Designing a minibinder against a cyanobacterial chromosome segregation ATPase

The target was a chromosome segregation ATPase from Cyanobacteriota, possibly a single domain of it.

Target sequence: MVQYTLAQSPEIILNIPGKDSAKAREKAMDQLMELMDTGKLPTELEEGFSPQQLIEVKETATENTSGEDAITQAVQILSNLATLKLKVQESRSEALEVRKAVDILFSDQSVSEEEISKLKEGFKVLKNYAQANLRYQEARSKAEQAREVLDRALKSADK

Starting binder: NSSDSDEEIVKAIKSLLYRIARKLMSKKMSEKKRRKMIYALFYALMDGDLEEVIEALEEILKQ

This is the structural model for those sequences.
């Protein structure tokens, strides 16, 4: 197995059978294009992106030595955190509008059939917000761990 | 257009992260400066709004 990442989106990991080779990089490009086509790639590729711009990822080991591997991993984690910050911010605004609608149910105001009908979609919005927060908190925890790993890796390299 | 603006902000953040990573890999940087940059980097991403993150990352890159 060989793993590739992108400088523009280091959080993306492409797993390809075999060793680093031109053929493996072509397979990685095919997977990357599928991610683009399905909207799962968070960053659009620059025009002229080539297989040689793929970065081979070695497994990260905290004792391993090179601070470069720890920096690469930290960037991947922080890139994911930035994406999740966006998702939380977008979904929070929608969730607050749903909260206002729910508050009306517990007021003395009458509620229309249209407002009742919209509550089903409102719960989907609240669920999405809760899931985005959960993923964001998990990413924060990973970032705290990655900071400690990186700090130790750089102290070891300095000595 | 706020959604489009937010996506551009995230793209800018990811670009700045890449540039900072290359600078951190530089052998010319002192360990004290490198460690300071790392703490500032994580602080910026963990505690700021997306727009504040950009400003913080640009400041880090100037060092």
């Amino acid at each position: 197995m060989v793993q590739y990442t992108l400088a523009q989106s280091p959080e993306i990991i492409l797993n390809i059978p075999g060793k680093d080779s031109a053929k493996a990089r072509e397979k990685a490009m095919d997977q990357l294009m599928e991610l683009m086509d399905t909207g799962k790639l968070p960053t659009e590729l620059e025009e002229g992106f080539s297989p040689q711009q793929l970065i081979e990822v070695k497994e990260t080991a905290t004792e391993n030595t090179s601070g470069e591997d720890a920096i690469t991993q930290a960037v991947q984690i922080l890139s994911n955190l930035a994406t999740l910050k966006l998702k939380v911010q977008e979904s929070r605004s929608e969730a607050l509008e749903v909260r206002k609608a729910v508050d009306i149910l517990f007021s003395d105001q009458s509620v229309s059939e249209e407002e009742i009908s919209k509550l089903k979609e409102g719960f989907k919005v609240l669920k999405n917000y809760a899931q985005a927060n959960l993923r964001y908190q998990e990413a924060r925890s990973k970032a705290e761990q990655a900071r400690e790993v990186l700090d130790r890796a750089l102290k070891s390299a300095d000595k | 257009n706020s959604s489009d603006s937010d996506e551009e902000i995230v793209k800018a953040i990811k670009s700045l992260l890449y540039r900072i990573a290359r600078k951190l890999m530089s052998k010319k940087m002192s360990e004290k400066k490198r460690r300071k940059m790392i703490y500032a980097l994580f602080y910026a991403l963990m505690d700021g709004d997306l727009e504040e993150v950009i400003e913080a990352l640009e400041e880090i890159l100037k060092q």

None of these binders was made or tested; all structures and binding outcomes are predictions.

In the first step, the affinity of the K11R+R35E+L41A+F42L variant was estimated to be far lower than that of the starting design, which remained the incumbent, or best design so far. In the binder's second helix, Leu41 and Phe42 had both rested on the target's Leu78, with Phe42 also reaching Ala74, Ala143, Ala146 and Arg147. The variant could not be placed reliably, but shrinking both side chains may have hollowed out this greasy contact.

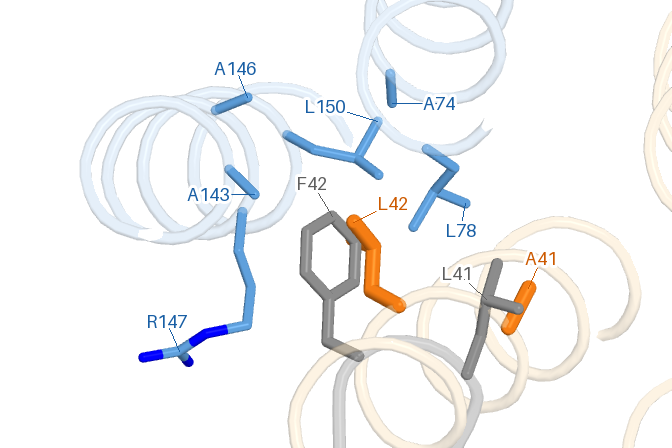
F42L and L41A near the target's Leu78, Ala143 and Arg147, with old side chains in gray, new ones in orange and target residues in blue. These views use one predicted model apiece and draw its polar contacts as dashes; a bond that most other predictions lack is treated as absent in the text.

Following E7I+L17V+Y39R+F42V, predicted affinity decreased relative to the incumbent. The binder's Val42 kept the target's Ala143 and Arg147 but no longer reached Ala74, Leu78 or Ala146. In the first helix, Val17 held on to target Leu78 and traded Ser79 for Val75, while Arg39 in the second found no stable partner. Losing the broad aromatic ring was a plausible cause, though no swap was isolated.

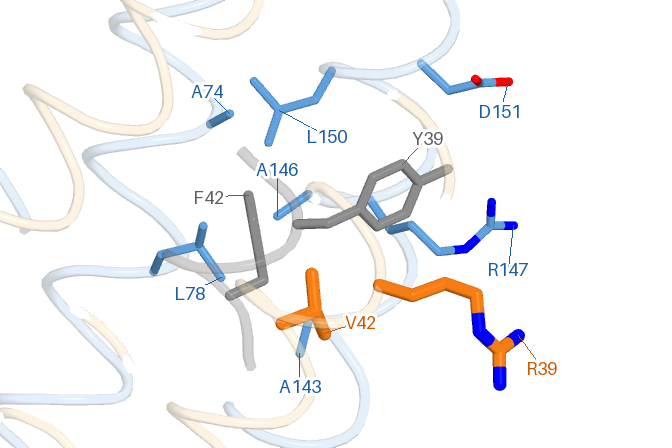
F42V and Y39R beside the target's Leu78, Ala143, Arg147 and Asp151.

Carrying L17Q+Y18L+I38R+F42L, the binder was severely impaired in modelled binding compared with the incumbent. Its Leu17 had lain against the target's Leu78 and Ser79, and its Ile38 against Leu150 and Leu154. No dependable complex emerged, perhaps because a polar glutamine and a charged arginine are costly to bury against leucines.

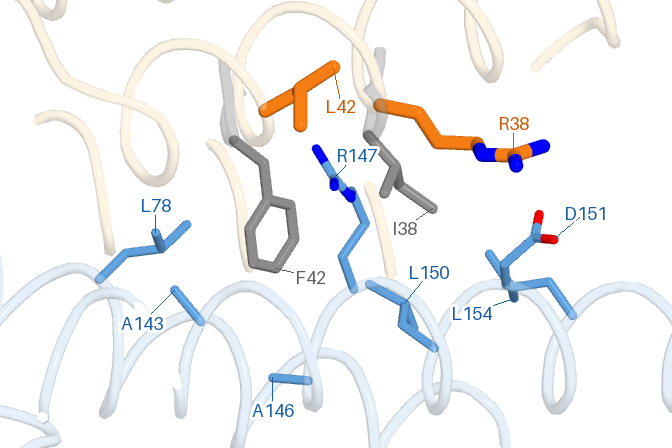
F42L and I38R, overlaid on the earlier pose, near the target's Leu78, Leu150 and Leu154.

What S3R+Y18K+A21I+L24V did, basically, was reduce predicted binding. In the binder's first helix, the bulkier Ile21 still met the target's Val75, but Val24 lost the contact Leu24 had made with Ile71. The binder also shifted, and its Lys14 gave up a salt bridge to target Glu11 and a hydrogen bond to Thr83. The reshaped helix face may have seated less well.

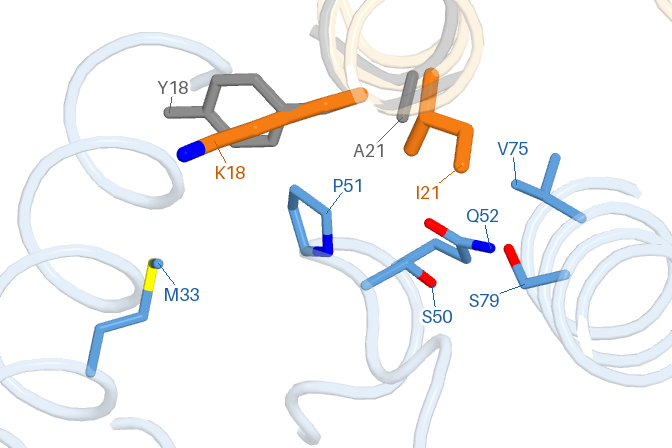
A21I and Y18K, with the old binder overlaid on the new pose, near the target's Gln52, Val75 and Ser79.

The L17M+I38L+Y39F+L45F variant's affinity was estimated to be far below the incumbent's. Binder Leu45, late in the second helix, had nestled against the target's Leu78 and Ala82, while Leu17 and Ile38 also covered target leucines. All the replacements were hydrophobic, yet the binder had no convincing placement, suggesting that shape mattered as well as greasiness.

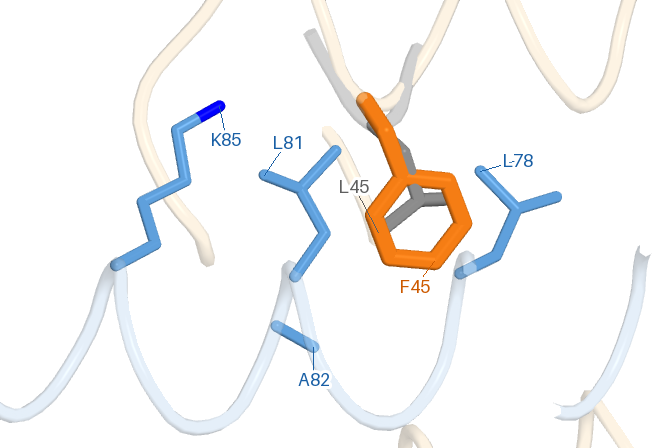
L45F among the target's Leu78, Leu81, Ala82 and Lys85.

After L45P alone, computed affinity fell steeply from the incumbent's level. Besides its side-chain packing, the binder's Leu45 had made a backbone hydrogen bond to the target's Lys85. Proline lacks an amide hydrogen and tends to distort helices, so it may have disturbed both interactions, although the new complex was too uncertain to show this.

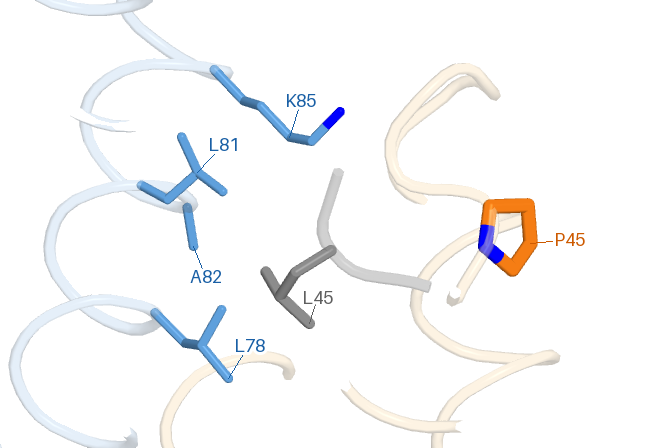
L45P, overlaid on the earlier pose, beside the target's Leu78, Ala82 and Lys85.

With A21V+R34L+F42E+M46Q, the binder was predicted to bind far more weakly than the incumbent. Its Phe42 and Met46, a helical turn apart, had shared the target's Ala143, with Met46 also lying along Arg140 and Glu144. There was no trustworthy new structure, but a carboxylate and an amide would probably be poor substitutes for that nonpolar surface.

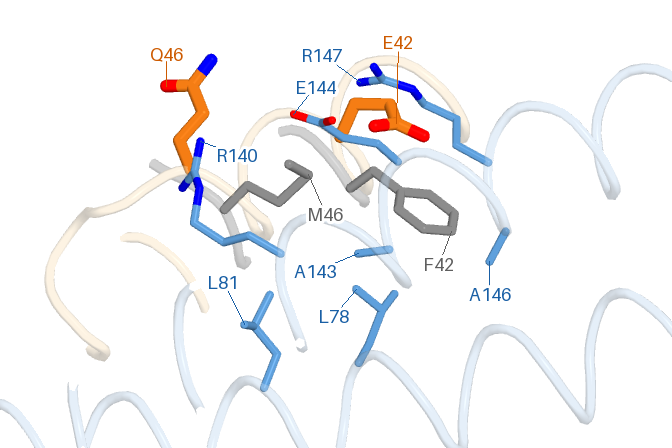
F42E and M46Q, overlaid on the earlier pose, near the target's Leu78, Arg140 and Ala143.

The computed effect of R35Y+I38F+L45W+L50Y was to cut binding sharply. The old side chains had touched the target's Lys155, Leu150 and Leu154 at one end of the site and Leu78, Lys85 and Leu86 toward the other. The large rings may have crowded the interface, though the variant's position could not be established.

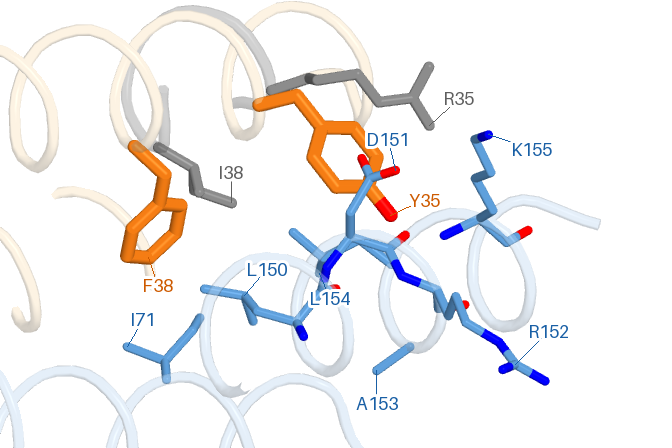
R35Y and I38F, overlaid on the earlier pose, by the target's Leu150, Leu154 and Lys155.

The Y39D variant's affinity was estimated to be higher than the incumbent's. In the binder's second helix, Tyr39 had only grazed the target's Asp151, whereas Asp39 formed a salt bridge with Arg147. Binder Ile38 also settled against that arginine. The new charge pair apparently outweighed the loss of the bridge from Lys14 to target Glu11 and of Phe42's contact with target Ala146. Y39D was carried forward.

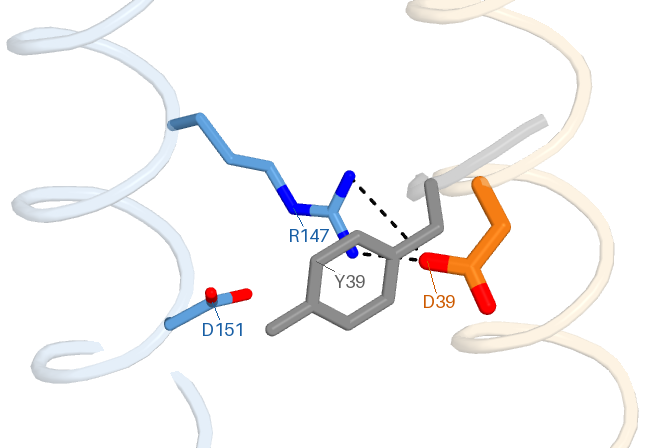
Y39D next to the target's Arg147 and Asp151.

Following M46L, predicted affinity decreased against the new incumbent. The binder's Leu46 kept both the backbone hydrogen bond and the packing with target Arg140, but lost Ala143 and Glu144. Branched leucine seemed unable to follow the target's surface as far as the longer, more flexible methionine.

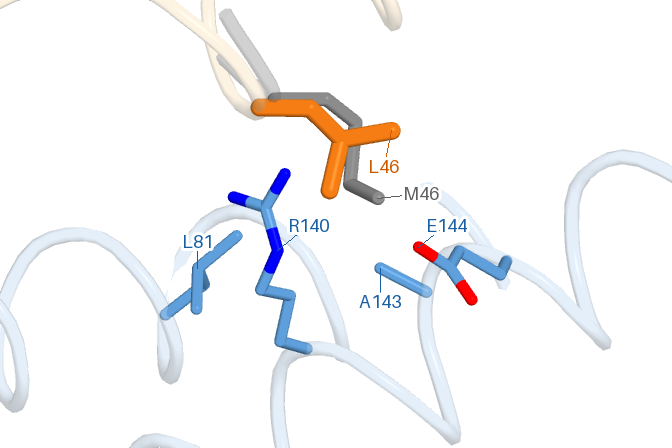
M46L, with the old binder overlaid on the new pose, by the target's Arg140, Ala143 and Glu144.

Carrying D6V+R34Y+F42N+E51H, the binder was greatly weakened in predicted binding relative to the incumbent. Its Asp6 had touched the target's Leu86 and its Arg34 had touched Leu154. With no reliable new contacts to inspect, the likeliest suspect was Asn42, a small polar residue where a ring had spanned target Leu78 and Ala143.

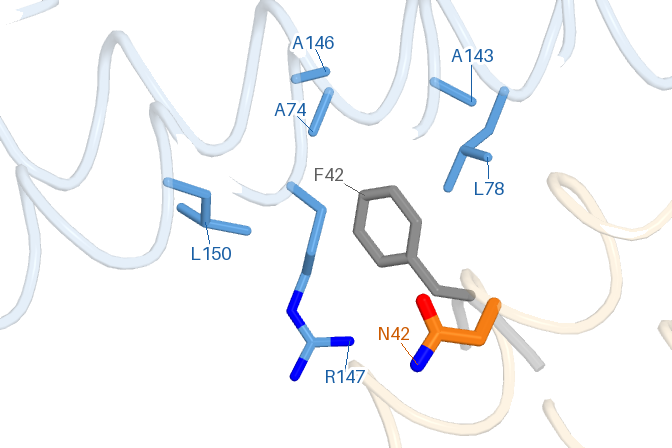
F42N, overlaid on the earlier pose, among the target's Ala74, Leu78, Ala143 and Arg147.

What D39E+L45F+D47I+L50E did was lower modelled binding by a wide margin. Binder Glu39 preserved the bridge to target Arg147. Phe45 added target Leu81 but lost the backbone bond to Lys85, and Glu50, in the third helix, kept only Leu86 where leucine had also met Lys85 and Gln89. The binder's first helix lost contacts with target Val75, Thr83 and Leu86, so the disturbance appeared to spread.

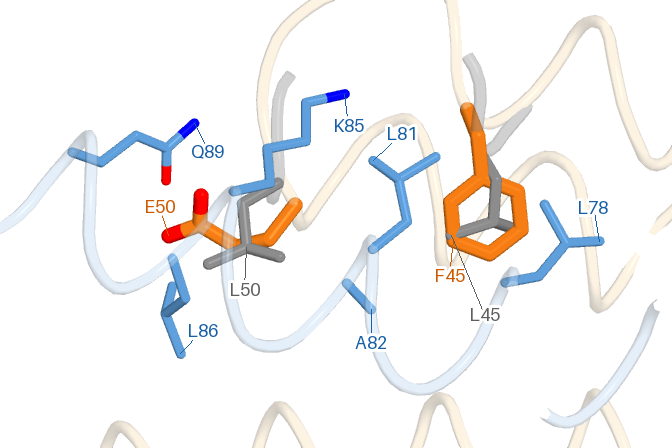
L45F and L50E facing the target's Leu78, Leu81, Lys85, Leu86 and Gln89.

The I38V variant's affinity was estimated to be close to the incumbent's. Binder Val38 met the target's Arg147 and Leu150 just as isoleucine had, suggesting that the extra carbon contributed little. The swap was not kept.

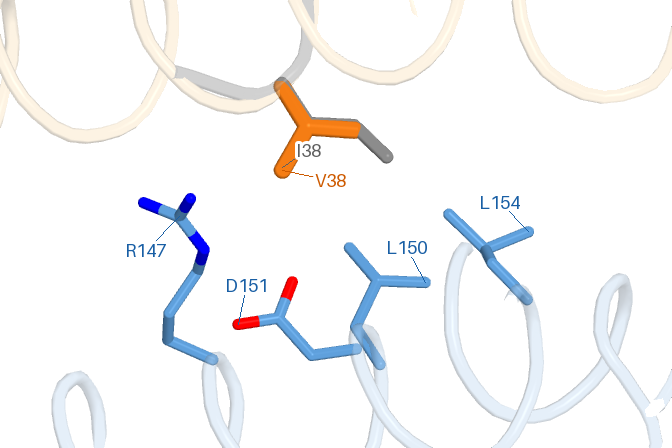
I38V, with the old binder overlaid on the new pose, near the target's Arg147 and Leu150.

After R34K+M46F+G48S+L50F, expected affinity dropped below the incumbent's. Binder Phe46 gained target Leu81 but lost the backbone hydrogen bond to Arg140, Lys34 let go of target Leu154, and Lys14 lost its bond to target Thr83. The loop residue Ser48 and nearby Phe50 retained their predecessors' contacts. The lost interactions may have cost more than the added packing returned.

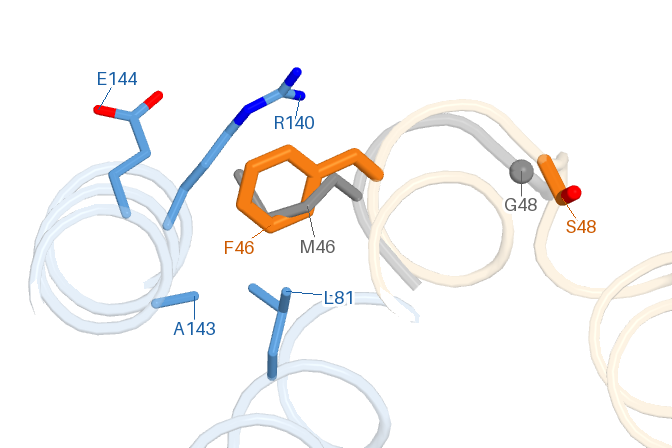
M46F and G48S, with the old binder overlaid on the new pose, near the target's Leu81 and Arg140.

Carrying E7R+E31R+L45M+L50F, the binder was improved in predicted binding over the incumbent. In its first helix, Glu7 had merely brushed the target's Leu86, while Arg7 formed a salt bridge with Glu90. In its second, Glu31 had sat near the similarly charged target Asp158, against which Arg31 now rested. Both reversals plausibly suited these acidic ends of the site. Met45 kept target Leu78 but lost Ala82 and the bond to Lys85, and Phe50 retained leucine's partners. This step alone could not divide the credit, and all four swaps joined Y39D in the incumbent.

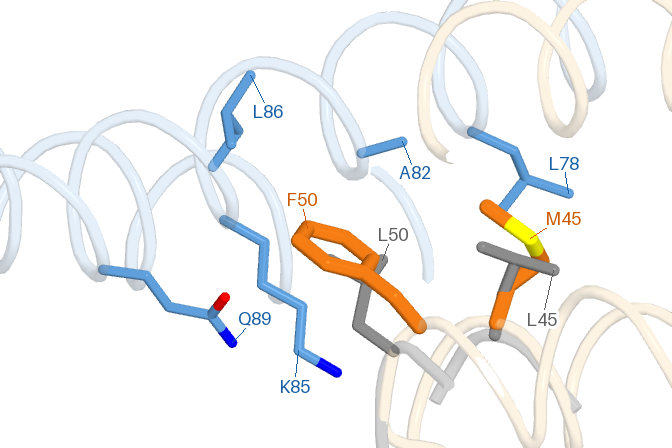
L50F and L45M, with the old binder overlaid on the new pose, by the target's Leu78, Lys85, Leu86 and Gln89.

In essence, R7W+A21I+D39Q+F42D greatly reduced computed binding. The swaps removed the binder charges that had paired with the target's Glu90 and Arg147, added bulk facing Val75, and replaced the ring on Leu78 with an acid. Any of these could have hurt, and no credible bound structure was available to separate them.

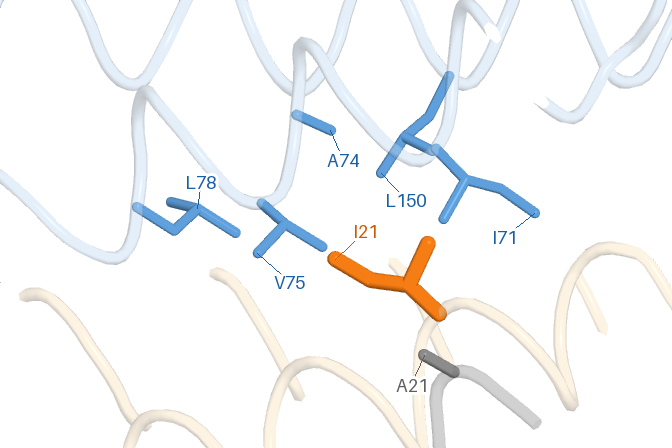
A21I near the target's Ile71, Ala74, Val75 and Leu78.

The M45E variant's affinity was estimated to be lower than the incumbent's. Binder Glu45 still touched the target's Leu78 and restored the backbone bond to Lys85. Elsewhere, Arg31 gained a salt bridge to target Asp158, while Ile38 lost target Arg147. The cost of holding a charge against a leucine probably exceeded the gains.

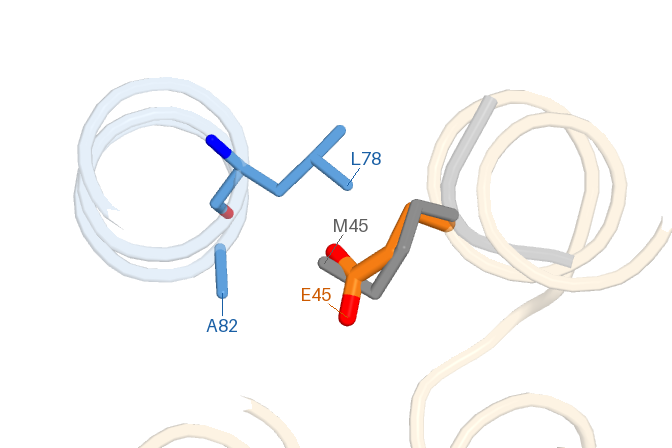
M45E beside the target's Leu78 and Ala82.

Following E51Y, predicted affinity stayed about level with the incumbent's. Neither glutamate nor tyrosine at this position in the binder's third helix made lasting contact with the target, which likely explained the indifference. Glu51 stayed.

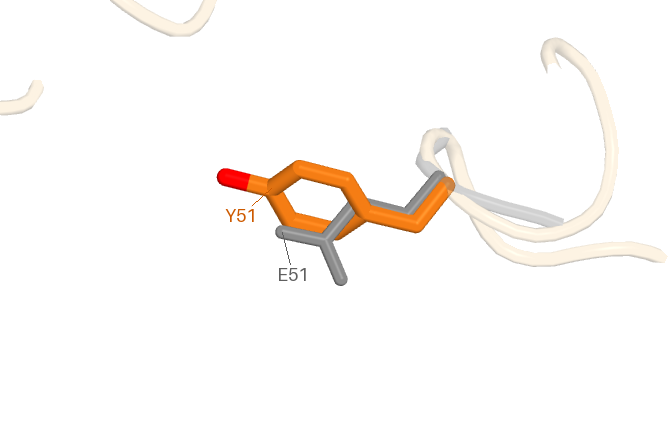
E51Y, with the old binder overlaid on the new pose and no target residue near enough to draw.

Carrying the reversion M45L, the binder was impaired in modelled binding relative to the incumbent. Both side chains lay against the target's Leu78, and binder Arg31 even gained a salt bridge to target Asp158, so the contacts did not explain the drop. The single swap did indicate that methionine was preferred in this background.

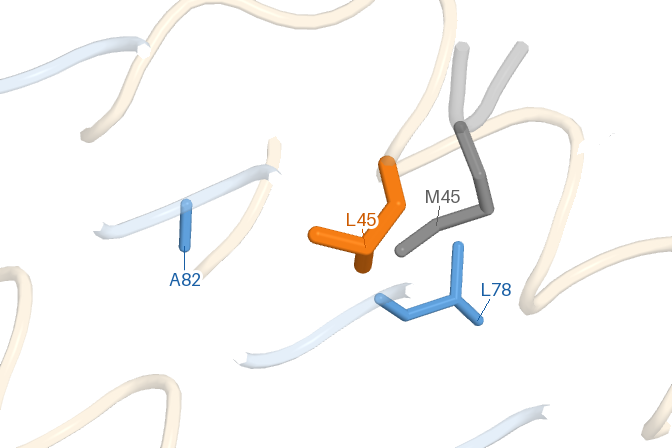
M45L next to the target's Leu78 and Ala82.

The best design overall was therefore E7R+E31R+Y39D+L45M+L50F. It was predicted to bind far better than the starting design, with a confidently modelled interface.

Final binder: NSSDSDREIVKAIKSLLYRIARKLMSKKMSRKKRRKMIDALFYAMMDGDFEEVIEALEEILKQ

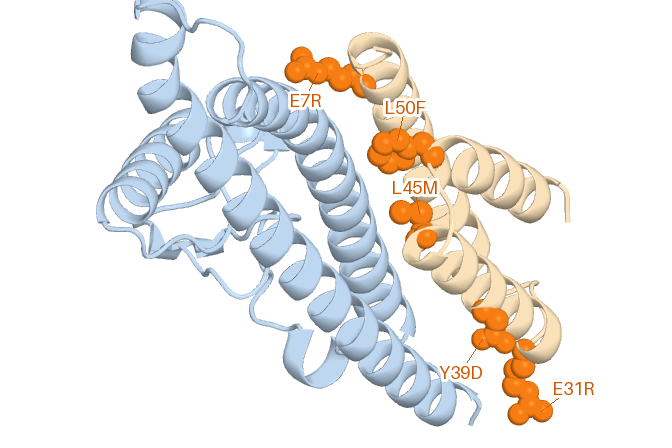
The whole final complex, with the target in pale blue, the binder in pale orange and side chains that differ from the start as orange spheres.

For this target, the predictions favored a closely fitted hydrophobic center, with the binder's Leu17, Leu41, Phe42 and Met45 gathered around target Leu78. Every variant lacking Phe42 fared worse, although each carried other swaps too. Single swaps gave firmer evidence: methionine beat leucine at binder positions 45 and 46, and either isoleucine or valine served at 38. The best design also kept Ala21 and Leu24 against the target's Val75 and Ile71, Lys14 bonded to target Thr83, and a large nonpolar residue at 50 against target Lys85, Leu86 and Gln89.

Around that center, the predictions favored complementary charges, most clearly an aspartate at binder position 39 facing target Arg147. Arginines at 7 and 31, facing target Glu90 and Asp158, had support only as part of a group. The things to avoid were proline or an acid at 45 and, judging from combined swaps, small or polar replacements in the hydrophobic center and bulky rings at 45.